# Mutations in a minibinder against Oleidesulfovibrio glutaredoxin

Target, glutaredoxin from Oleidesulfovibrio: MSLQTVAPGDLDARIEQTAQGIVLFHKELCPHCKNMEKVLAKFGAKNPDVELLAVDSEADPAVMEAYGVERVPSLVIVRGGRAVYTRTGLMNPKELTTLYHSV

Starting binder: MSEELRRLLDELLDLVMDFLLELFDDDDYNEEDYRAANRKMRAVMRALEDENFTEERYRRRRREHEEFVRRVRQ

Folding the sequences together gives this model.
Amino acid sequence: MSLQTVAPGDLDARIEQTAQGIVLFHKELCPHCKNMEKVLAKFGAKNPDVELLAVDSEADPAVMEAYGVERVPSLVIVRGGRAVYTRTGLMNPKELTTLYHSV
Amino acid sequence: MSEELRRLLDELLDLVMDFLLELFDDDDYNEEDYRAANRKMRAVMRALEDENFTEERYRRRRREHEEFVRRVRQ
């Protein structure tokens, strides 16, 4: 599954339509964010049924507060149309896989 | 930290991450090598947060990574 950009104003509705997924909160000129995108690409190749979404935290900063995100990169894990877990910081693919399956 | 040093550290993070991802794709990867690559990733992340980090320390870390990659690929 490849990473799809979602406008901040559309995020709530898009999450509600997602059975399982990950939302990346990111911004421009963010090396940790760029590397997290690479990690998500590896994860998505091995997990084609997981929807991968990205939202630009600087386009609407209120979206970060709405999802309890204080810094980027952060991942929000989605199950059954709801945000169920948030993790901040760059992580490697094994860490992401373990996290995703433990939620 | 200077803008040039920050750029160099960002580049190093990319290199370290790319190698870690290479190990992740290898079905027979050595777990100790993967953990070492992860420690290097974390060390570069910490260096990016250290306003007193020096270009000399960057050059040392860059050489150590190159040596690590060569050793693992043998």

All structures and changes in binding described here were computed, not measured.

## Step 1: Leu21 to Arg, Phe24 to Ile, Glu31 to Gln, Leu48 to Phe

This variant was predicted to bind far worse than the starting design, which remained the running best. No reliable complex emerged. In the binder's first helix, Leu21 and Phe24 had rested against target Lys42 and Pro93. In the second, Glu31 had paired with target Lys94, while Leu48 only grazed target His32. Adding positive charge and removing negative charge near lysines may have hurt.

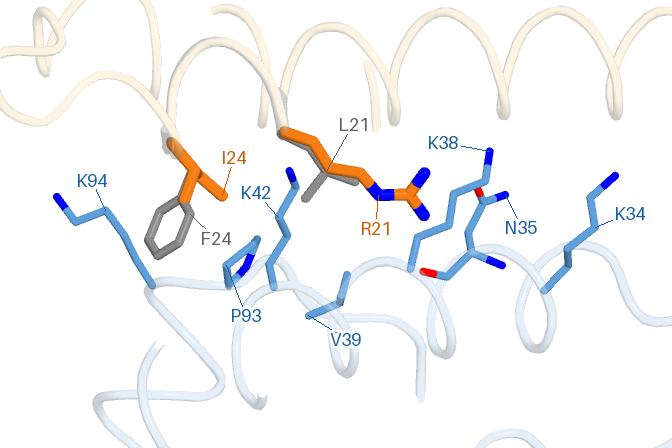
Phe24 to Ile and Leu21 to Arg overlaid on the earlier pose near target Lys38, Lys42 and Pro93, with old side chains gray, new ones orange and target residues blue. Only one of the repeated predictions is pictured each time, with dashes for its possible hydrogen bonds; the description keeps to bonds found in a majority of the models.

## Step 2: Asp10 to Phe

Predicted binding was worse. Asp10, in the first helix, had touched target Pro31, and the ring reached target Leu29 and Lys34 as well. However, the pose shifted, pulling binder Leu13 off target His32 and Leu90, which may have outweighed the added packing.

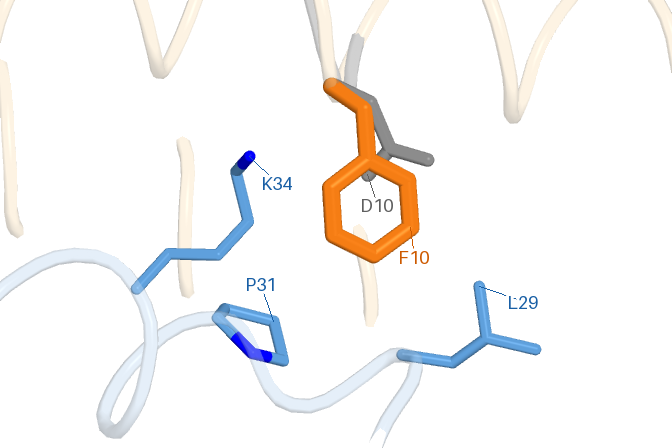
Asp10 to Phe by target Leu29, Pro31 and Lys34, with the old binder overlaid on the new pose.

## Step 3: Asp14 to Ser

The serine variant was predicted to bind better and became the running best. This first-helix position exchanged a hydrogen bond to target Asn35 for one to target Lys38. Binder Met41 gained packing against target Asn92, while binder Tyr29 lost its packing on target Lys94. A small, neutral side chain may fit more easily here, though the contacts do not clearly explain the gain.

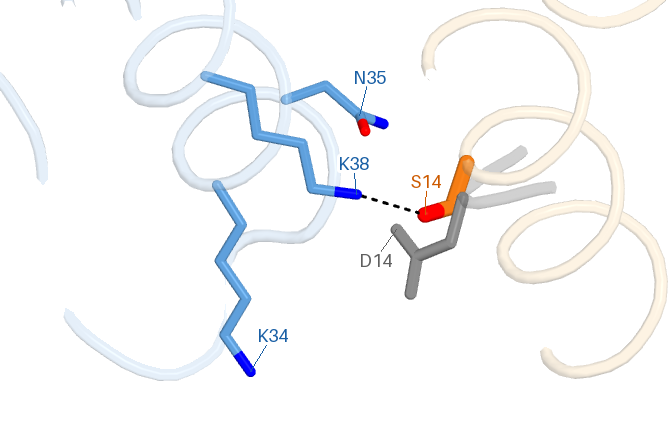
Asp14 to Ser beside target Lys34, Asn35 and Lys38.

## Step 4: Phe24 to Arg

Binding was predicted to be far worse, and the binder could not be placed reliably. The ring had lain against target Lys42, Lys46, Pro93 and Lys94. Lysine stems and proline offer nonpolar surface, whereas arginine probably brought unwelcome positive charge.

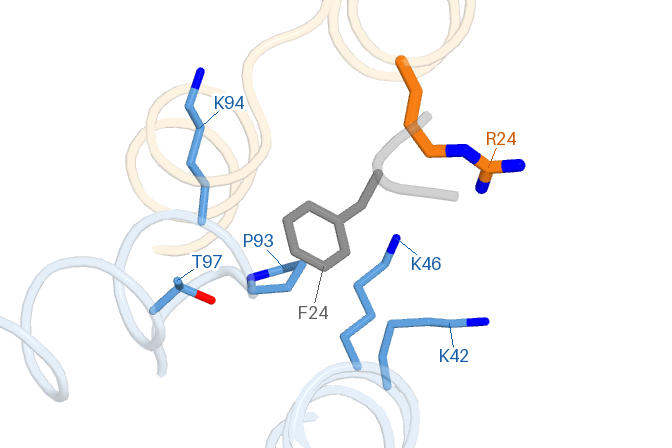
Phe24 to Arg overlaid on the earlier pose near target Lys42, Lys46, Pro93 and Lys94.

## Step 5: Met17 to Asp, Leu21 to Phe, Tyr29 to Leu, Met41 to Thr

Together these gave far worse predicted binding and no dependable pose. Binder Met17 had covered target Asn35, Val39 and Leu90, a partly hydrophobic patch likely to disfavor aspartate. The other mutations enlarged Leu21, shortened Met41 and removed the hydroxyl linking the loop residue Tyr29 to target Lys94, so the cause was not isolated.

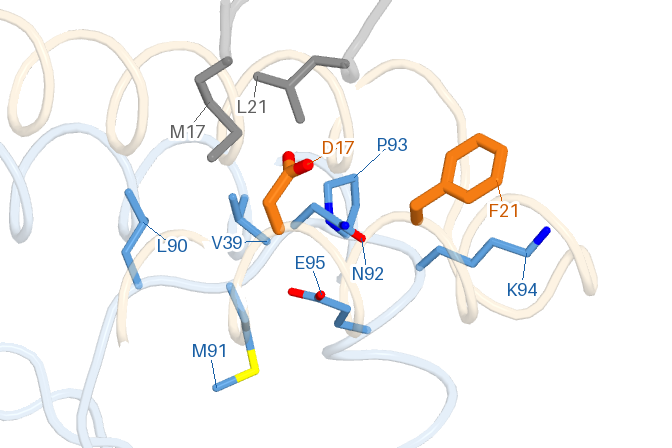
Leu21 to Phe and Met17 to Asp overlaid on the earlier pose near target Val39, Leu90 and Pro93.

## Step 6: Asp10 to Glu, Leu13 to Ala, Ser14 to Asp, Met17 to Leu

This set was predicted to bind worse. In the binder, Ala13 lost target His32 and Leu90, Leu17 no longer reached target Val39 or Leu90, and Glu10 only brushed target Pro31. Asp14 formed a salt bridge with target Lys38, which apparently did not make up for the thinner hydrophobic packing.

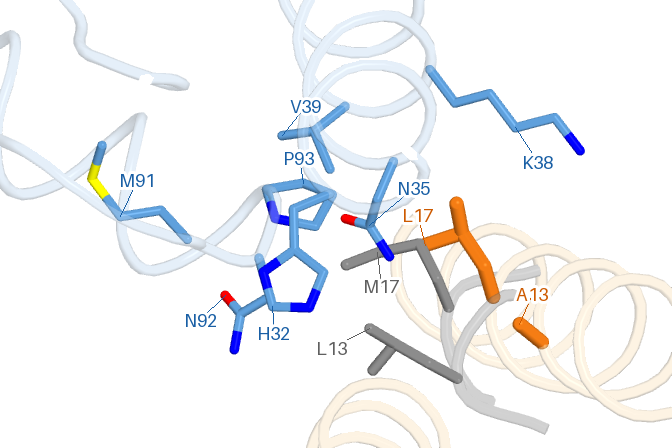
Met17 to Leu and Leu13 to Ala near target His32, Asn35, Lys38 and Val39.

## Step 7: Asp18 to Asn, Tyr29 to Val, Asn38 to Trp, Met45 to Asp

Far worse binding was predicted. Binder Asn18 reduced a salt bridge with target Lys38 to a hydrogen bond, and Val29 lost target Lys94. In the second helix, Asp45 traded packing on target Leu90 for a hydrogen bond to target His32. Trp38 reached target Asn92 and Glu95, but binder Tyr34 lost part of its hold nearby, possibly through crowding.

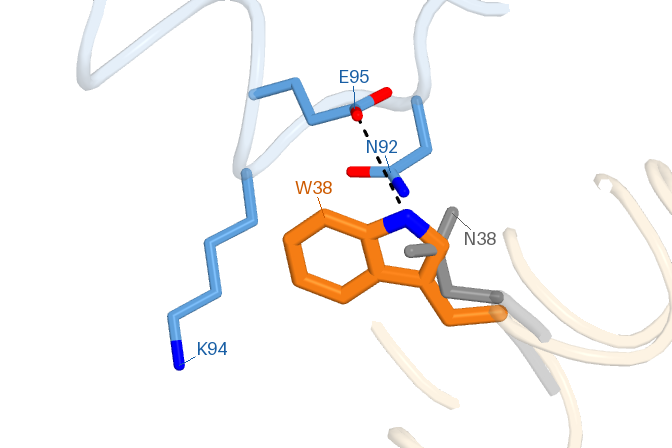
Asn38 to Trp beside target Asn92, Lys94 and Glu95.

## Step 8: Leu13 to Phe, Ser14 to Asp, Leu21 to Phe, Tyr34 to Phe

The combination was predicted to bind far worse, with no credible complex. Rings replaced the leucines facing target Leu90 and Pro93 and may have been too bulky. The variant also undid step 3 and removed the hydroxyl from binder Tyr34, which had hydrogen-bonded to target Asn92 and the Lys94 backbone.

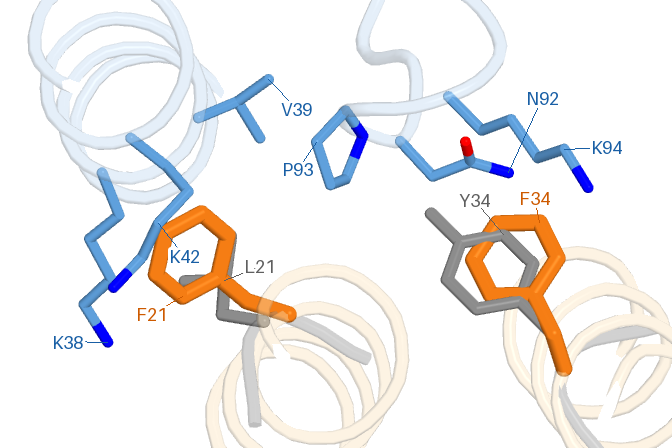
Leu21 to Phe and Tyr34 to Phe overlaid on the earlier pose near target Val39, Asn92, Pro93 and Lys94.

## Step 9: Leu13 to Ala, Met17 to Glu, Phe24 to Tyr, Glu31 to Gln

Predicted binding was again far worse, leaving the pose uncertain. Ala13 and Glu17 plausibly stripped hydrophobic cover from target Leu90. Gln31 removed the charge paired with target Lys94, and Tyr24 added a hydroxyl to the ring among the target's lysines.

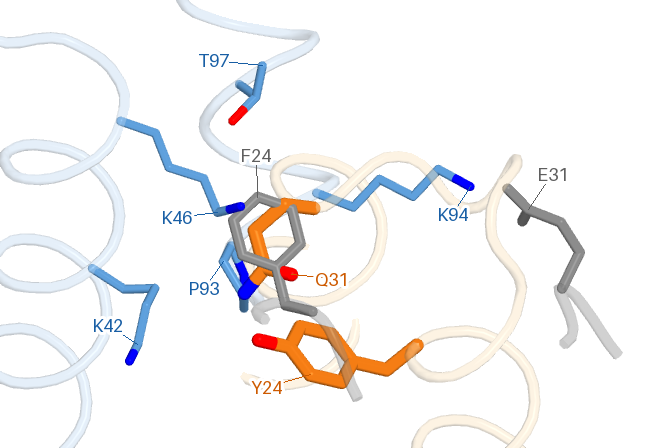
Phe24 to Tyr and Glu31 to Gln overlaid on the earlier pose near target Lys42, Lys46 and Lys94.

## Step 10: Leu13 to Tyr

On its own, this mutation was predicted to bind far worse and yielded no trustworthy pose. Leucine had sat against target His32 and Leu90, where a large, rigid ring may not fit.

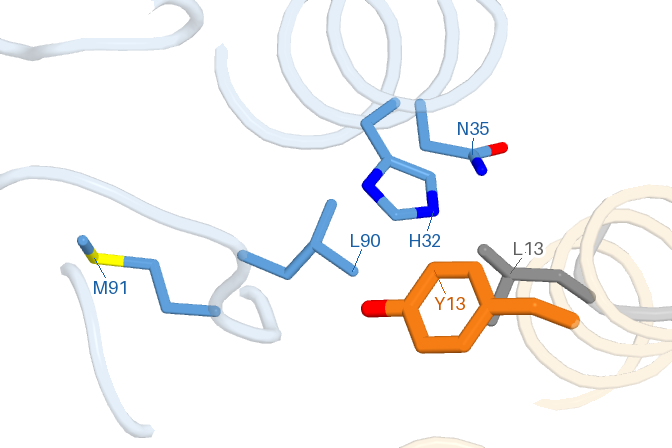
Leu13 to Tyr near target His32, Asn35 and Leu90.

## Step 11: Leu13 to Gln

Glutamine also gave far worse predicted binding. It hydrogen-bonded to target His32 and Asn35 but gave up leucine's packing, and binder Tyr34 and Met41 stopped packing on target Asn92. Polar bonds seemed a poor substitute for nonpolar contact here.

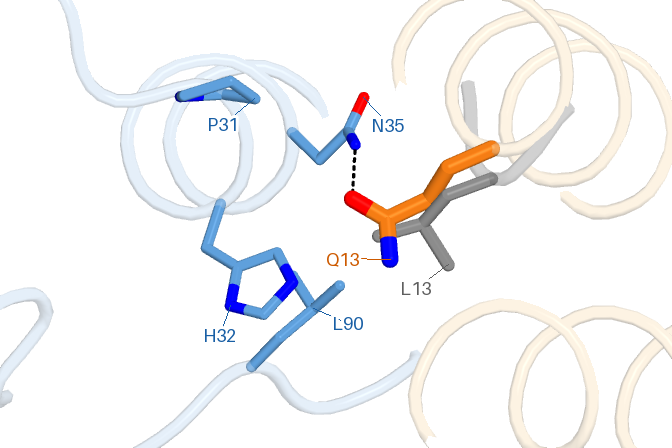
Leu13 to Gln near target His32, Asn35 and Leu90.

## Step 12: Asp10 to Asn, Leu15 to Glu, Asn38 to Ser, Arg61 to Met

This variant was predicted to bind better, and all four mutations entered the running best. Binder Asn10 still touched target Pro31, Ser38 kept the hydrogen bond to target Asn92, and Met17 gained packing on that asparagine. Positions 15 and 61 had no lasting target contact before or after. The more negative net charge may have suited the lysine-rich site, but no single mutation could be credited.

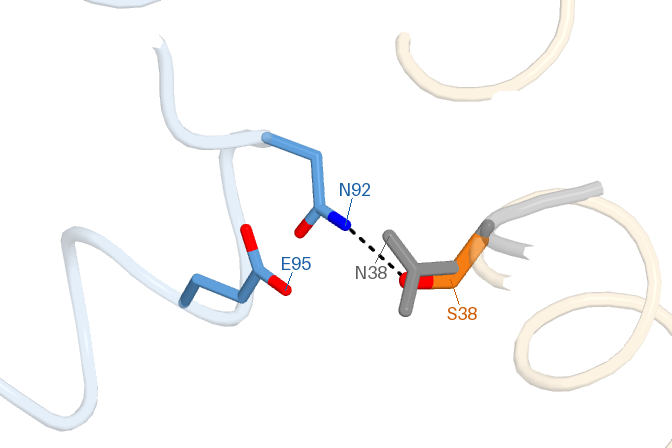
Asn38 to Ser beside target Asn92 and Glu95.

## Step 13: Ser38 to Ala

Predicted binding was essentially unchanged, and serine was retained. Alanine lost the hydrogen bond to target Asn92, while binder Met41 gained contact with target Met91. That bond therefore appeared dispensable.

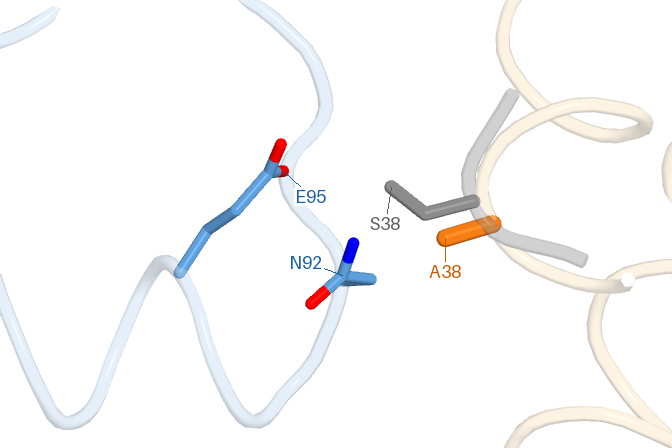
Ser38 to Ala beside target Asn92 and Glu95.

## Step 14: Tyr34 to Asn

This variant was predicted to bind about as well as the running best, which kept its tyrosine. Asparagine gave up the ring's packing and hydrogen bonds at target Asn92 and Lys94, and binder Tyr29 and Glu31 also released that lysine. Binder Ser38 gained a hydrogen bond to target Glu95, but the contacts do not explain why so much loss was tolerated.

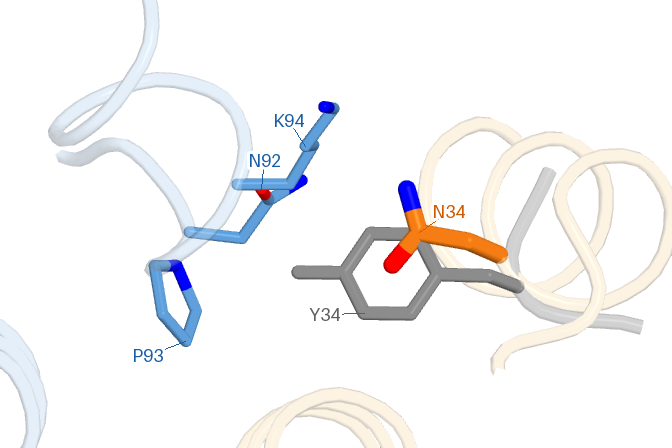
Tyr34 to Asn near target Asn92, Pro93 and Lys94.

## Step 15: Leu13 to Glu, Phe24 to Tyr, Arg42 to Gln, Leu48 to Phe

The prediction was for worse binding. Binder Tyr24 preserved the ring's packing but lost a backbone hydrogen bond to target Lys46, and Gln42 gave up the salt bridge to target Glu95. Glu13 and Phe48 both engaged target His32. Placing Glu13's charge against target Leu90 may have been costly, as may the lost bridge.

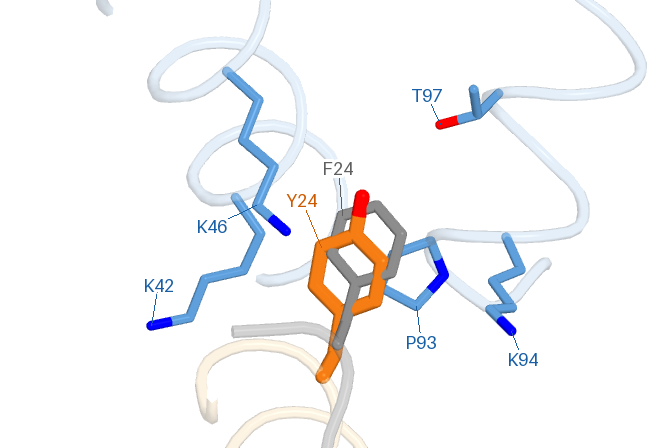
Phe24 to Tyr among target Lys42, Lys46, Pro93 and Lys94.

## Step 16: Leu21 to Ala

The truncation was predicted to bind far worse, with no reliable placement. Leucine had filled the space between target Lys38, Lys42 and Pro93, and a methyl group probably left a gap there.

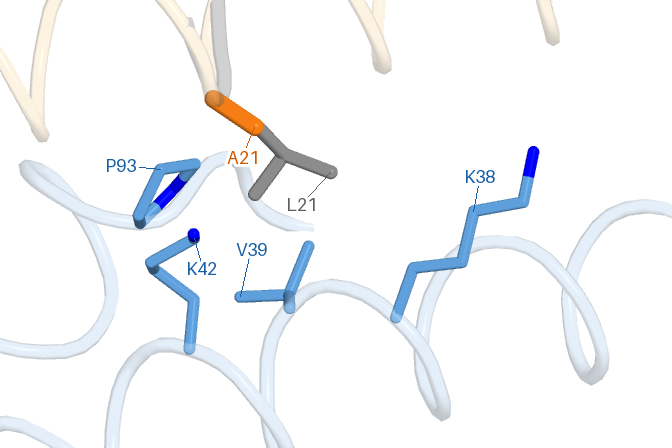
Leu21 to Ala overlaid on the earlier pose near target Lys38, Val39, Lys42 and Pro93.

## Step 17: Leu13 to Ile, Tyr34 to Phe, Ser38 to Asn, Leu48 to Glu

Predicted binding became far worse. Binder Ile13 touched target His32 instead of Leu90, and Glu48 hydrogen-bonded to that histidine. Phe34 kept its packing without the hydrogen bonds, while Asn38 still bonded to target Asn92. Since step 14 tolerated losing Tyr34's bonds, a likelier cause was lost packing by Ile13, and by binder Met17 and Met41 at target Asn92.

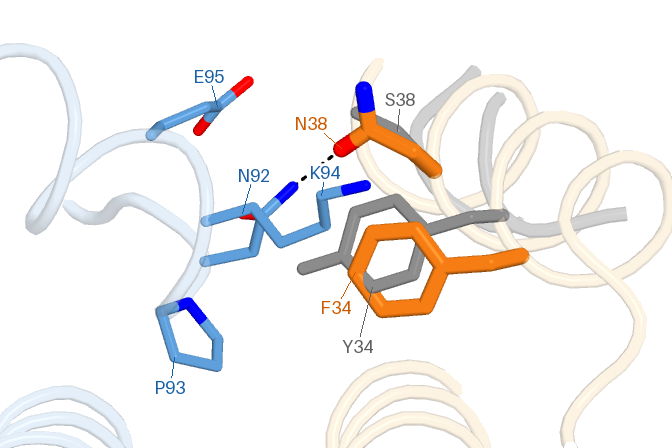
Tyr34 to Phe and Ser38 to Asn near target Asn92, Lys94 and Glu95.

## Step 18: Met45 to Phe

Phenylalanine was predicted to bind far worse. It kept methionine's contact with target Leu90 and added target His32, while binder Met17 lost target Asn92. The contacts hardly account for the drop, though a rigid ring may fit less well than a flexible chain.

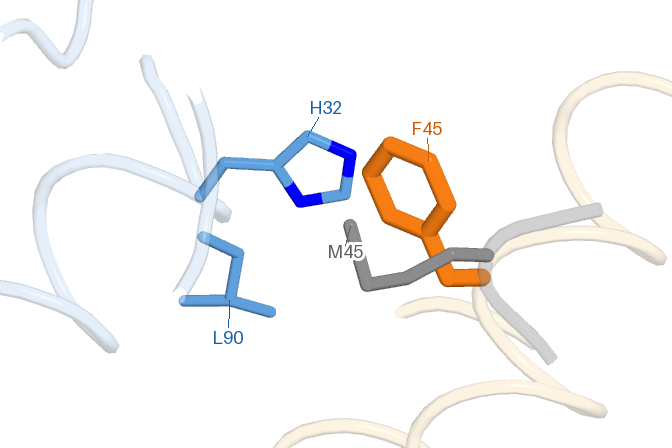
Met45 to Phe beside target His32 and Leu90.

## Step 19: Asn10 to Lys, Leu20 to Ile, Leu21 to Met, Arg42 to Tyr

These mutations led to far worse predicted binding and no convincing complex. They reshaped the binder leucines facing target Asn92 and Pro93, put a positive charge by target Pro31 and removed the arginine paired with target Glu95. Any of these could have contributed.

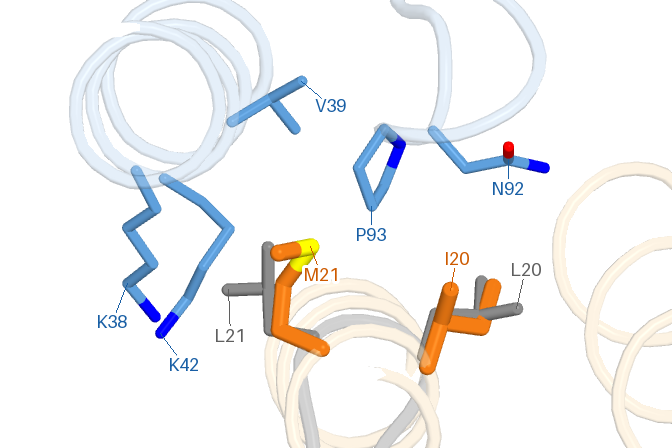
Leu21 to Met and Leu20 to Ile overlaid on the earlier pose near target Lys42, Asn92 and Pro93.

## The final design

The best design overall came from step 12 and carried Asp10 to Asn, Asp14 to Ser, Leu15 to Glu, Asn38 to Ser and Arg61 to Met. It was predicted to bind far better than the start, with a confidently modelled interface.

Final binder: MSEELRRLLNELLSEVMDFLLELFDDDDYNEEDYRAASRKMRAVMRALEDENFTEERYRRMRREHEEFVRRVRQ

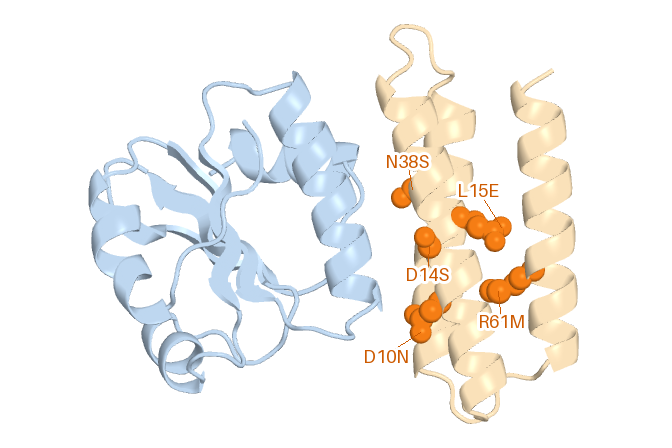
The final complex, with the target pale blue, the binder pale orange and side chains differing from the start as orange spheres.

## What this target wants from a binder

The predictions favor a nonpolar strip along the binder's first helix: Leu13 against target Leu90, Leu21 against target Lys38, Lys42 and Pro93, and Phe24 among the lysine stems beside that proline. In the second helix, they favor methionine over phenylalanine at position 45, also against target Leu90. Binder Met17, covering target Val39 and Leu90, appeared important too, but was changed only alongside other residues.

Around this core, the predictions favor serine over aspartate at binder position 14 and accept serine or alanine at 38, while Tyr34 was replaceable by asparagine. The final model paired binder Asp18, Asp25 and Glu31 with target lysines and binder Arg42 with target Glu95, although none of these residues was tested alone.

The predictions argue against tyrosine or glutamine at binder position 13, alanine at 21, arginine at 24 and phenylalanine at 10 or 45. New hydrogen bonds or extra bulk generally did not compensate for disturbing the existing hydrophobic fit.